# Recognition of an ABM domain-containing protein by a helical minibinder

The site on this ABM domain-containing protein from Pseudomonadota posed a problem of mixed chemistry. Nonpolar side chains from its helices and a strand lay among acidic and basic ones, so a binder had to cover greasy surface while accommodating charges of both signs.

Target sequence: MSTQTSSSTPRPVNGMQLTLLAFIRAKPGLGDELGRRLGNLVEPARAEPGNINYDLHRSNDDADVWVLYENWKGPADLAAHFELPYMKAFVAALPEVLEGEMDLRRCAMVSTVSTKP

Starting minibinder, 72 residues: SKELKNLKKLFMIMIAAVAEKQGPKLKNPKEKRKILLSLYDDAIELVKKSKSKEELFSIYDKYVEIFDKAVQ

The two are predicted to dock like this:
């Protein structure tokens, strides 16, 4: 909960901004399919008014592993993202392609965004 | 099942986001935060006990409404 500001919960530099790092592993042989499904999320997610960035990566070390790097203006914006029908549909179908648990890390961005291209 | 366990972690994050969005809306934050934390803990226990994907979505949809009502 955002109300816990003890020594174990550092404050975001940009107030309420929330970073999500998602490490997602495909079942063997389904790396390309997971990538296609994740790719289909990129433009709709970036179109959400609360999204700052939504960047999809494929691991160079393991072709079955994909990584999303996301920043949201605040917790309400991440909540709105998960409530959208296209995200619910993606989540419902995820067991078809997912190997193991997703590794989802909620972070606070502590440096400014680079302005170079 | 193994697939179900994999989804539970994601649903816990989804529920946390719904609970966390209520913090800025609180008119009496000390008392209302206590209520939100209790509701959050209840939701997480239901997720842990869930036996189906359909049950996970049902819990999520229910708690979206419960959290919204708790701050009114």
């Amino acid at each position: 909960m955002s109300t816990q500001t003890s020594s174990s919960t550092p404050r975001p530099v940009n107030g309420m901004q929330l970073t999500l790092l998602a490490f997602i592993r495909a079942k063997p042989g389904l790396g390309d399919e997971l990538g296609r499904r994740l790719g289909n999320l990129v433009e709709p997610a970036r179109a959400e008014p609360g999204n700052i960035n939504y960047d999809l990566h494929r691991s160079n070390d393991d072709a079955d592993v994909w990584v999303l790097y996301e920043n949201w203006k605040g917790p309400a914006d991440l909540a709105a993202h998960f409530e959208l029908p296209y995200m619910k549909a993606f989540v419902a179908a995820l067991p078809e392609v997912l190997e193991g648990e997703m590794d989802l890390r909620r972070c606070a961005m502590v440096s400014t965004v680079s302005t170079k291209p | 099942s193994k697939e179900l366990k994999n989804l539970k972690k994601l649903f816990m994050i989804m529920i946390a986001a719904v609970a966390e969005k209520q913090g800025p809306k609180l008119k009496n934050p000390k008392e209302k935060r206590k209520i939100l934390l209790s509701l959050y803990d209840d939701a997480i226990e239901l997720v842990k006990k869930s036996k189906s994907k359909e049950e996970l979505f049902s819990i999520y949809d229910k708690y979206v409404e419960i959290f919204d009502k708790a701050v009114q």

The binder met the site with helices 1 and 3, laying its Leu10, Phe11, Ile13, Met14 and Phe57 over a patch that included target Phe82, Val91, Met102 and Leu104. All structures and binding effects were computed, not measured. Each variant was made from the working design, the best one so far, and compared with it.

## 1. Pro24 to Leu

Binder Pro24, in helix 1, only grazed target Met16. Against the starting design, the Leu variant lost on predicted affinity. Leucine reached target Pro75, while binder Leu7, Leu10 and Ile13 shed nonpolar contacts. A new contact thus did not guarantee a gain.

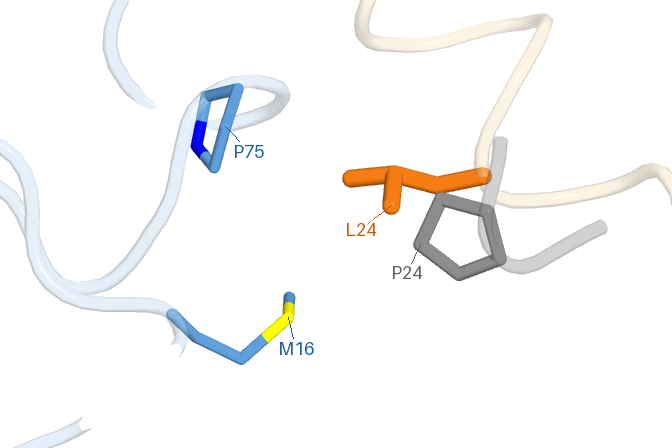
Pro24 to Leu near target Met16 and Pro75, with the old side chain gray, the new one orange and target residues blue. Throughout, dashed lines are the polar contacts of just the one model drawn; the text goes by what most predictions agree on, which may be fewer bonds.

## 2. Glu20 to Tyr and Leu37 to Met

Binder Glu20, in helix 1, lay against target Pro75 and formed a salt bridge with Arg106; binder Leu37, in helix 2, had no steady target contact. The predicted consequence of the swaps was greatly weakened binding. Tyrosine still touched Pro75 but gave up the bridge, a plausible cause, although the noncontacting Met37 may have contributed.

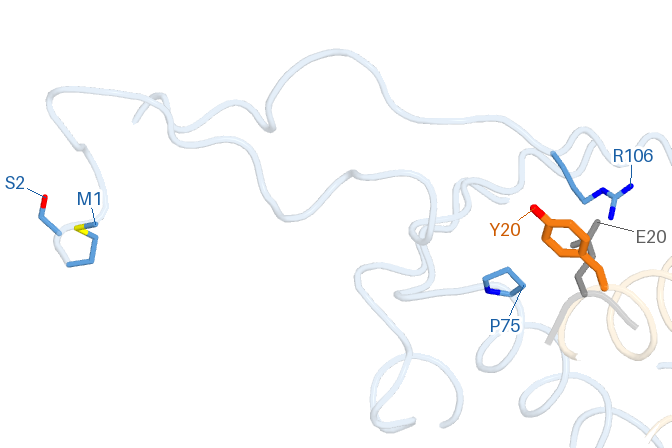
Glu20 to Tyr near target Pro75 and Arg106.

## 3. Tyr60 to Ile

Binder Tyr60, in helix 3, rested against target Glu83 and Lys88. The prediction for Ile read as a large loss in affinity. No reliable bound arrangement emerged; a short, branched side chain probably could not span those residues as the ring had.

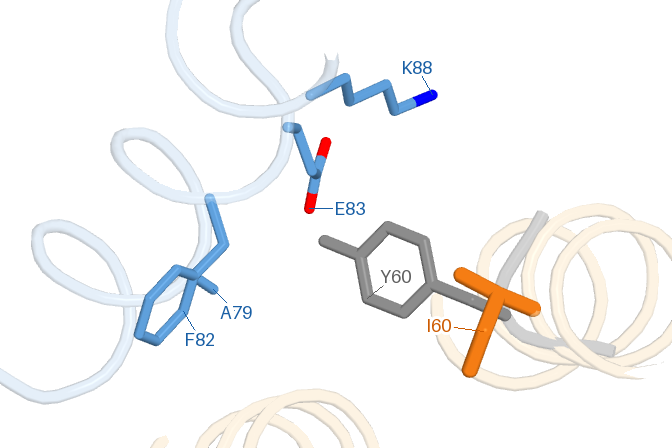
Tyr60 to Ile, overlaid on the earlier pose, near target Glu83 and Lys88.

## 4. Ala16 to Gly

Binder Ala16, in helix 1, brushed target Arg106. Gly here gave what was predicted to be a better binder, and this became the working design. Glycine made no steady contact, but binder Met14 gained target Val91, suggesting that the helix had resettled. The contacts shed in variant 1 disappeared here too, so they alone were unlikely to explain that earlier loss.

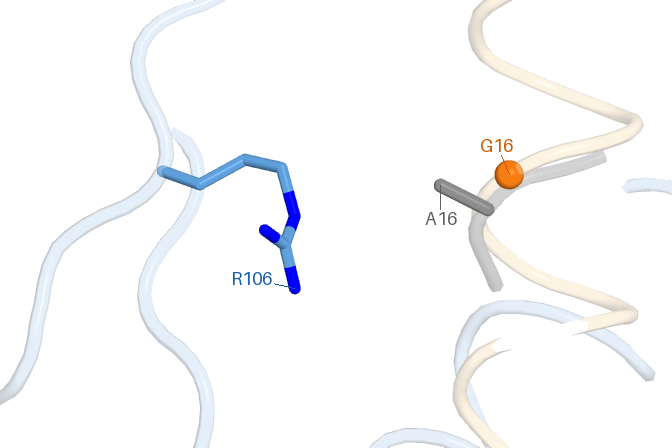
Ala16 to Gly near target Arg106.

## 5. Ile13 to Arg and Lys21 to Arg

In helix 1, binder Ile13 touched target Leu104, while binder Lys21 lay on target Ala76 and Ala79 and paired with Glu83. In the modelled complex, the swaps were strongly affinity-reducing. The binder could not be placed with confidence. Charge on the nonpolar patch or a bulkier group at position 21 could have been responsible.

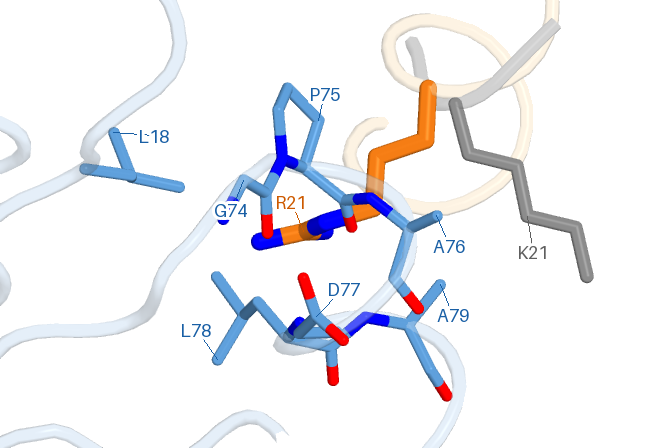
Lys21 to Arg, overlaid on the earlier pose, near target Pro75, Ala76 and Ala79.

## 6. Phe57 to Val

Binder Phe57, in helix 3, covered target Lys88, Val91 and Ala92. With Val, the binder was expected to bind far less readily. Its position became uncertain, probably because valine left much of that surface uncovered.

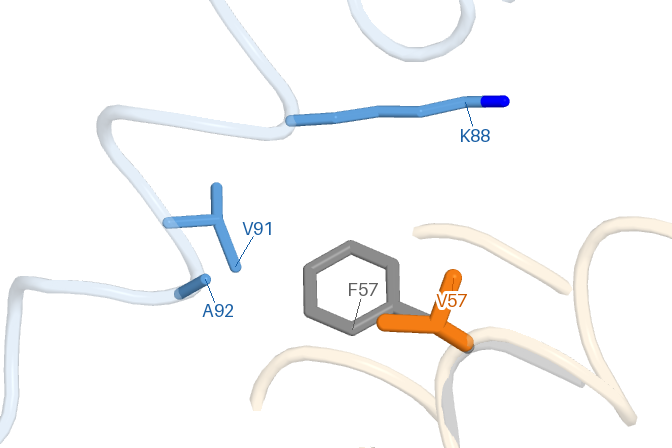
Phe57 to Val near target Lys88, Val91 and Ala92.

## 7. Glu20 to Lys

Binder Glu20 still touched target Pro75 and paired with Arg106. Against the working design, the Lys variant lost heavily on predicted affinity. No dependable complex resulted. Charge reversal presumably replaced attraction to Arg106 with repulsion.

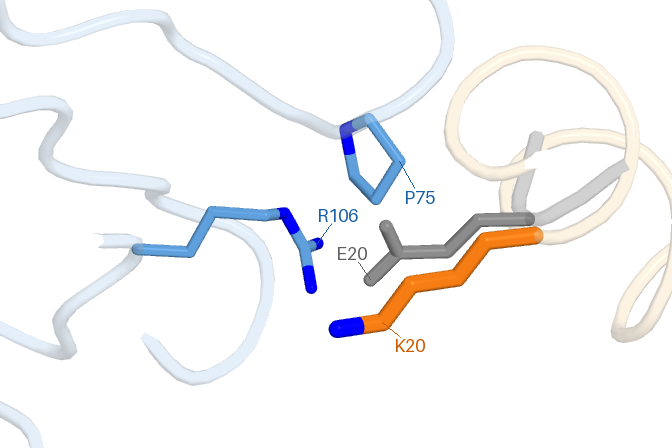
Glu20 to Lys, overlaid on the earlier pose, near target Pro75 and Arg106.

## 8. Phe57 to Tyr

This swap added a hydroxyl to the binder ring lying on target Lys88, Val91 and Ala92. The computed consequence was much weaker binding, without a well-defined pose. Together with the valine result, this suggested a snug site with little tolerance for extra length or polarity.

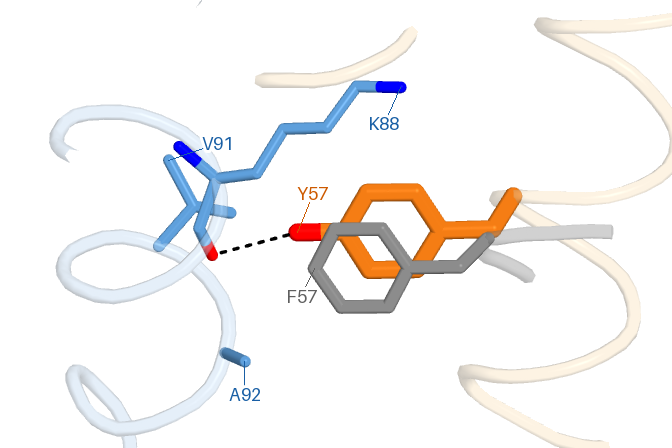
Phe57 to Tyr near target Lys88, Val91 and Ala92.

## 9. Lys53 to Tyr

Binder Lys53, in helix 3, leaned on target Ala92 and hydrogen-bonded to its backbone. The computed reading for Tyr was a steep loss in affinity. The ring met target Pro95 instead, and binder Met14 left target Val91. The new packing apparently could not repay the lost hydrogen bond and contacts.

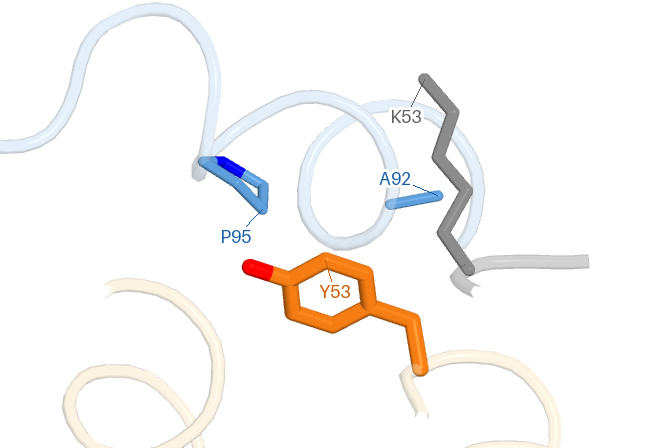
Lys53 to Tyr near target Ala92 and Pro95.

## 10. Val64 to Arg

Binder Val64, in helix 3, touched target Glu83. Arg here was predicted to make a far poorer binder. It formed a salt bridge with Glu83, but binder Lys21 lost its own, and the new charge sat close to target Lys88. Competition and repulsion probably outweighed the gains, which included a hydrogen bond from binder Tyr60 to Glu83.

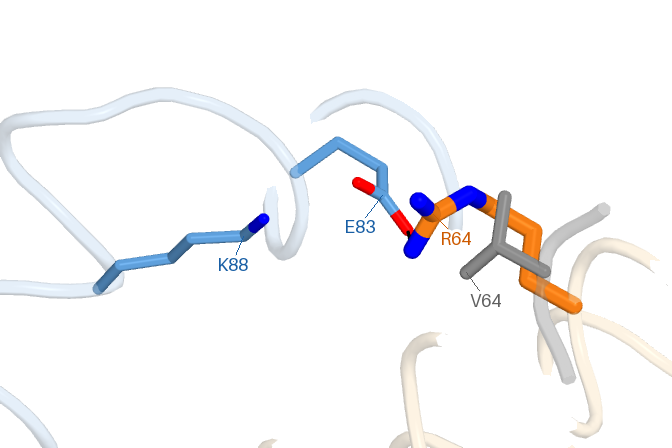
Val64 to Arg near target Glu83 and Lys88.

## 11. Glu3 to Asp and Leu37 to Ala

Binder Glu3, in helix 1, paired with target Lys27 and touched Pro95; binder Leu37 had no lasting target contact. Together the swaps were affinity-enhancing in the modelled complex, and both were carried forward. Aspartate kept the same partners and Ala37 gained none, so the contacts did not explain the improvement.

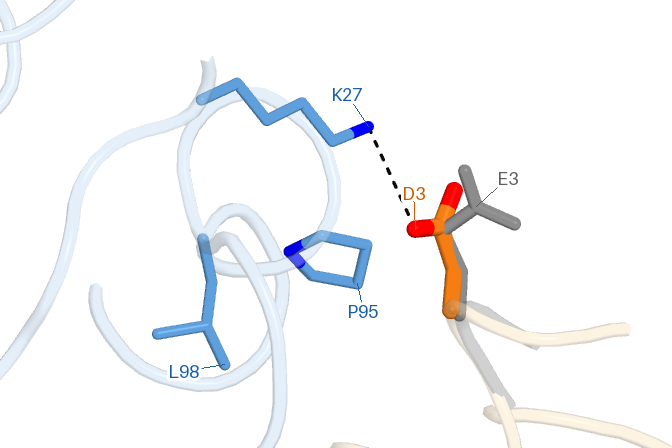
Glu3 to Asp near target Lys27, Pro95 and Leu98.

## 12. Asp3 to Leu and Ile13 to Leu

Binder Asp3 engaged target Lys27 and Pro95, and binder Ile13 met target Leu104. With both leucines, the binder was predicted to bind much less readily. Leu3 touched target Pro95 and Leu98 but lacked the salt bridge, and Leu13 spread over target Leu20, Phe82, Leu104 and Arg106. Binder Met14, Ala17 and Tyr60 lost existing contacts. The missing bridge, the rearranged packing or both may have been responsible.

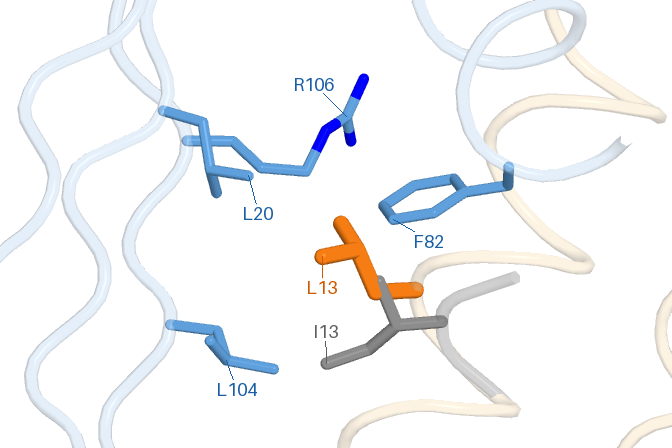
Ile13 to Leu near target Leu20, Phe82, Leu104 and Arg106.

## 13. Glu20 to Asp and Phe57 to Lys

Binder Glu20 held target Pro75 and Arg106, and binder Phe57 covered target Lys88, Val91 and Ala92. This variant lost to the working design by a wide margin in predicted affinity, and its docking was unresolved. Lysine on nonpolar surface beside Lys88 was a likely cause, though the shorter acid may also have mattered.

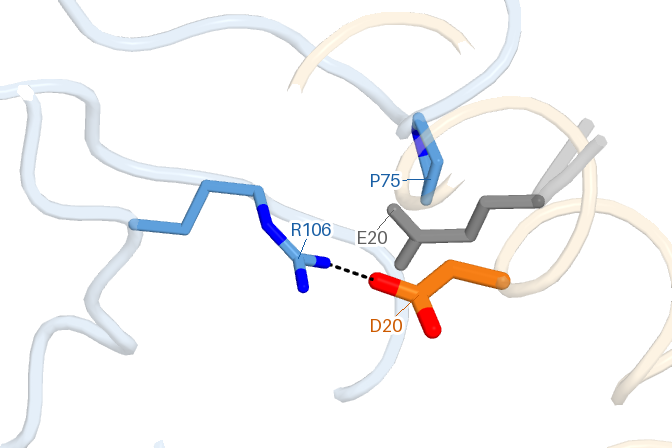
Glu20 to Asp near target Pro75 and Arg106.

## 14. Val18 to Ala and Pro24 to Leu

In helix 1, binder Val18 skimmed target Ala79 and Glu83, while binder Pro24 now had no steady contact. The predicted consequence was strengthened binding, and both swaps entered the working design. Ala18 remained marginal, and Leu24 again reached target Pro75. Since Leu24 alone had lost in variant 1, the gain may have come from Ala18, the combination or the changed background.

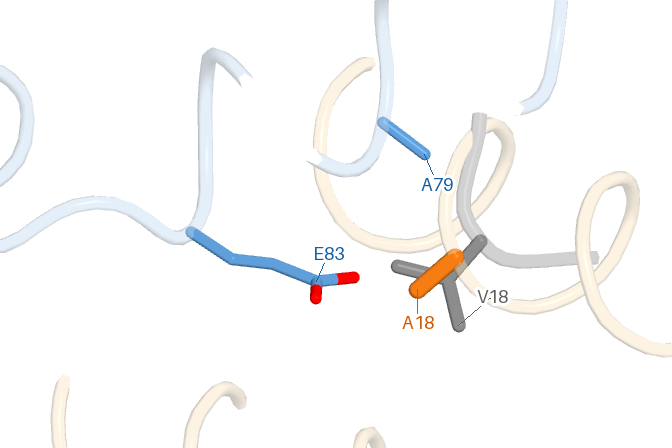
Val18 to Ala near target Ala79 and Glu83.

## 15. Ile13 to Lys

Binder Ile13 still rested on target Leu104. The prediction for Lys pointed to a large loss in affinity, with no trustworthy placement. A positive charge was probably ill suited to nonpolar surface near target Arg106, consistent with variant 5.

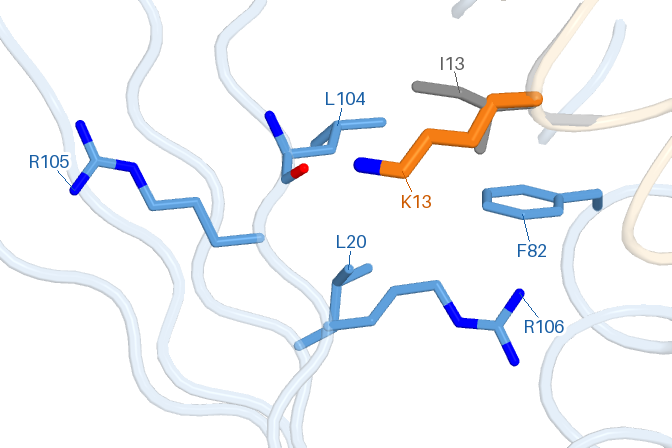
Ile13 to Lys, overlaid on the earlier pose, near target Phe82, Leu104 and Arg106.

## 16. Lys9 to Ile and Tyr60 to Leu

Binder Lys9, in helix 1, lay against target Glu101, and binder Tyr60 against target Glu83 and Lys88. The swaps were expected to give a far poorer binder, and no clear binding geometry emerged. Losing the ring echoed variant 3, but removing the charge beside Glu101 could also have contributed.

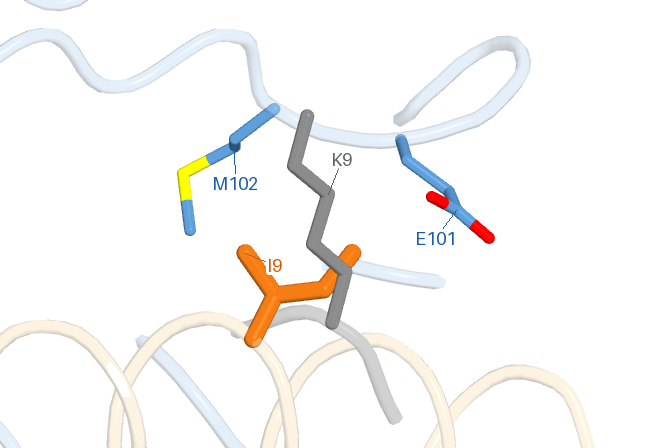
Lys9 to Ile near target Glu101 and Met102.

## 17. Pro29 to Asp

Binder Pro29 sat in a loop without steady target contact. The swap was affinity-enhancing in the modelled complex and was retained. Aspartate made no steady contact either, leaving the gain unexplained; an effect on loop shape or overall charge was possible.

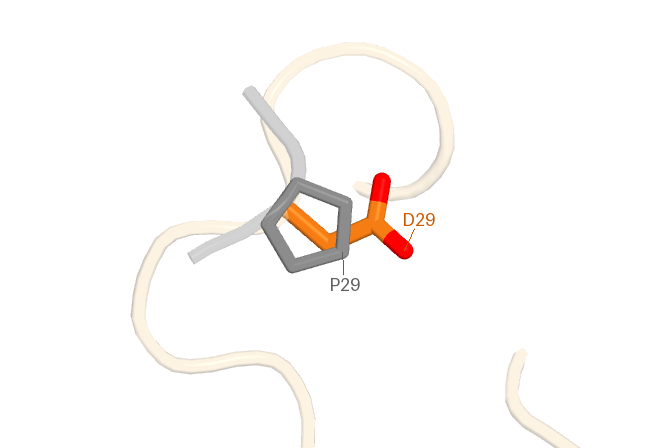
Pro29 to Asp, with no target residue near enough to draw.

## What the predictions favored

The best design was variant 17, predicted to bind far better than the start. It carried Glu3 to Asp, Ala16 to Gly, Val18 to Ala, Pro24 to Leu, Pro29 to Asp and Leu37 to Ala.

Final sequence: SKDLKNLKKLFMIMIGAAAEKQGLKLKNDKEKRKILASLYDDAIELVKKSKSKEELFSIYDKYVEIFDKAVQ

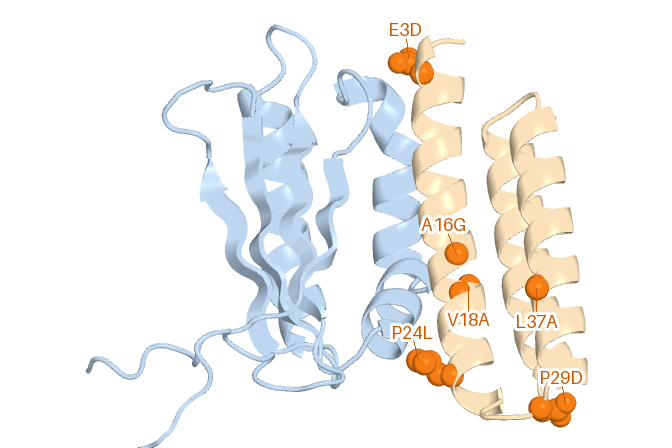
The final complex, with the target pale blue, the binder pale orange and side chains differing from the start as orange spheres.

The predictions favored a nonpolar binder center, with Ile13 on target Leu104, Phe57 on target Val91 and Ala92, and the ring of Tyr60 across target Glu83 and Lys88. Binder Leu10, Phe11 and Met14 completed this surface but were never varied.

Around it, they favored matched polar groups: acids at binder positions 3 and 20 for target Lys27 and Arg106, and lysines at 21 and 53 for target Glu83 and the Ala92 backbone. The evidence at positions 3 and 21 came only from paired swaps. Binder Lys9 and Asp61 also bridged to target Glu101 and Lys88, though neither was tested alone.

The predictions disfavored positive charge in the center, smaller replacements for the aromatic rings, a hydroxyl at position 57, and new contacts bought at the cost of existing salt bridges or hydrogen bonds. Gains came from swaps at the margins of the interface or away from it, which left these anchors in place.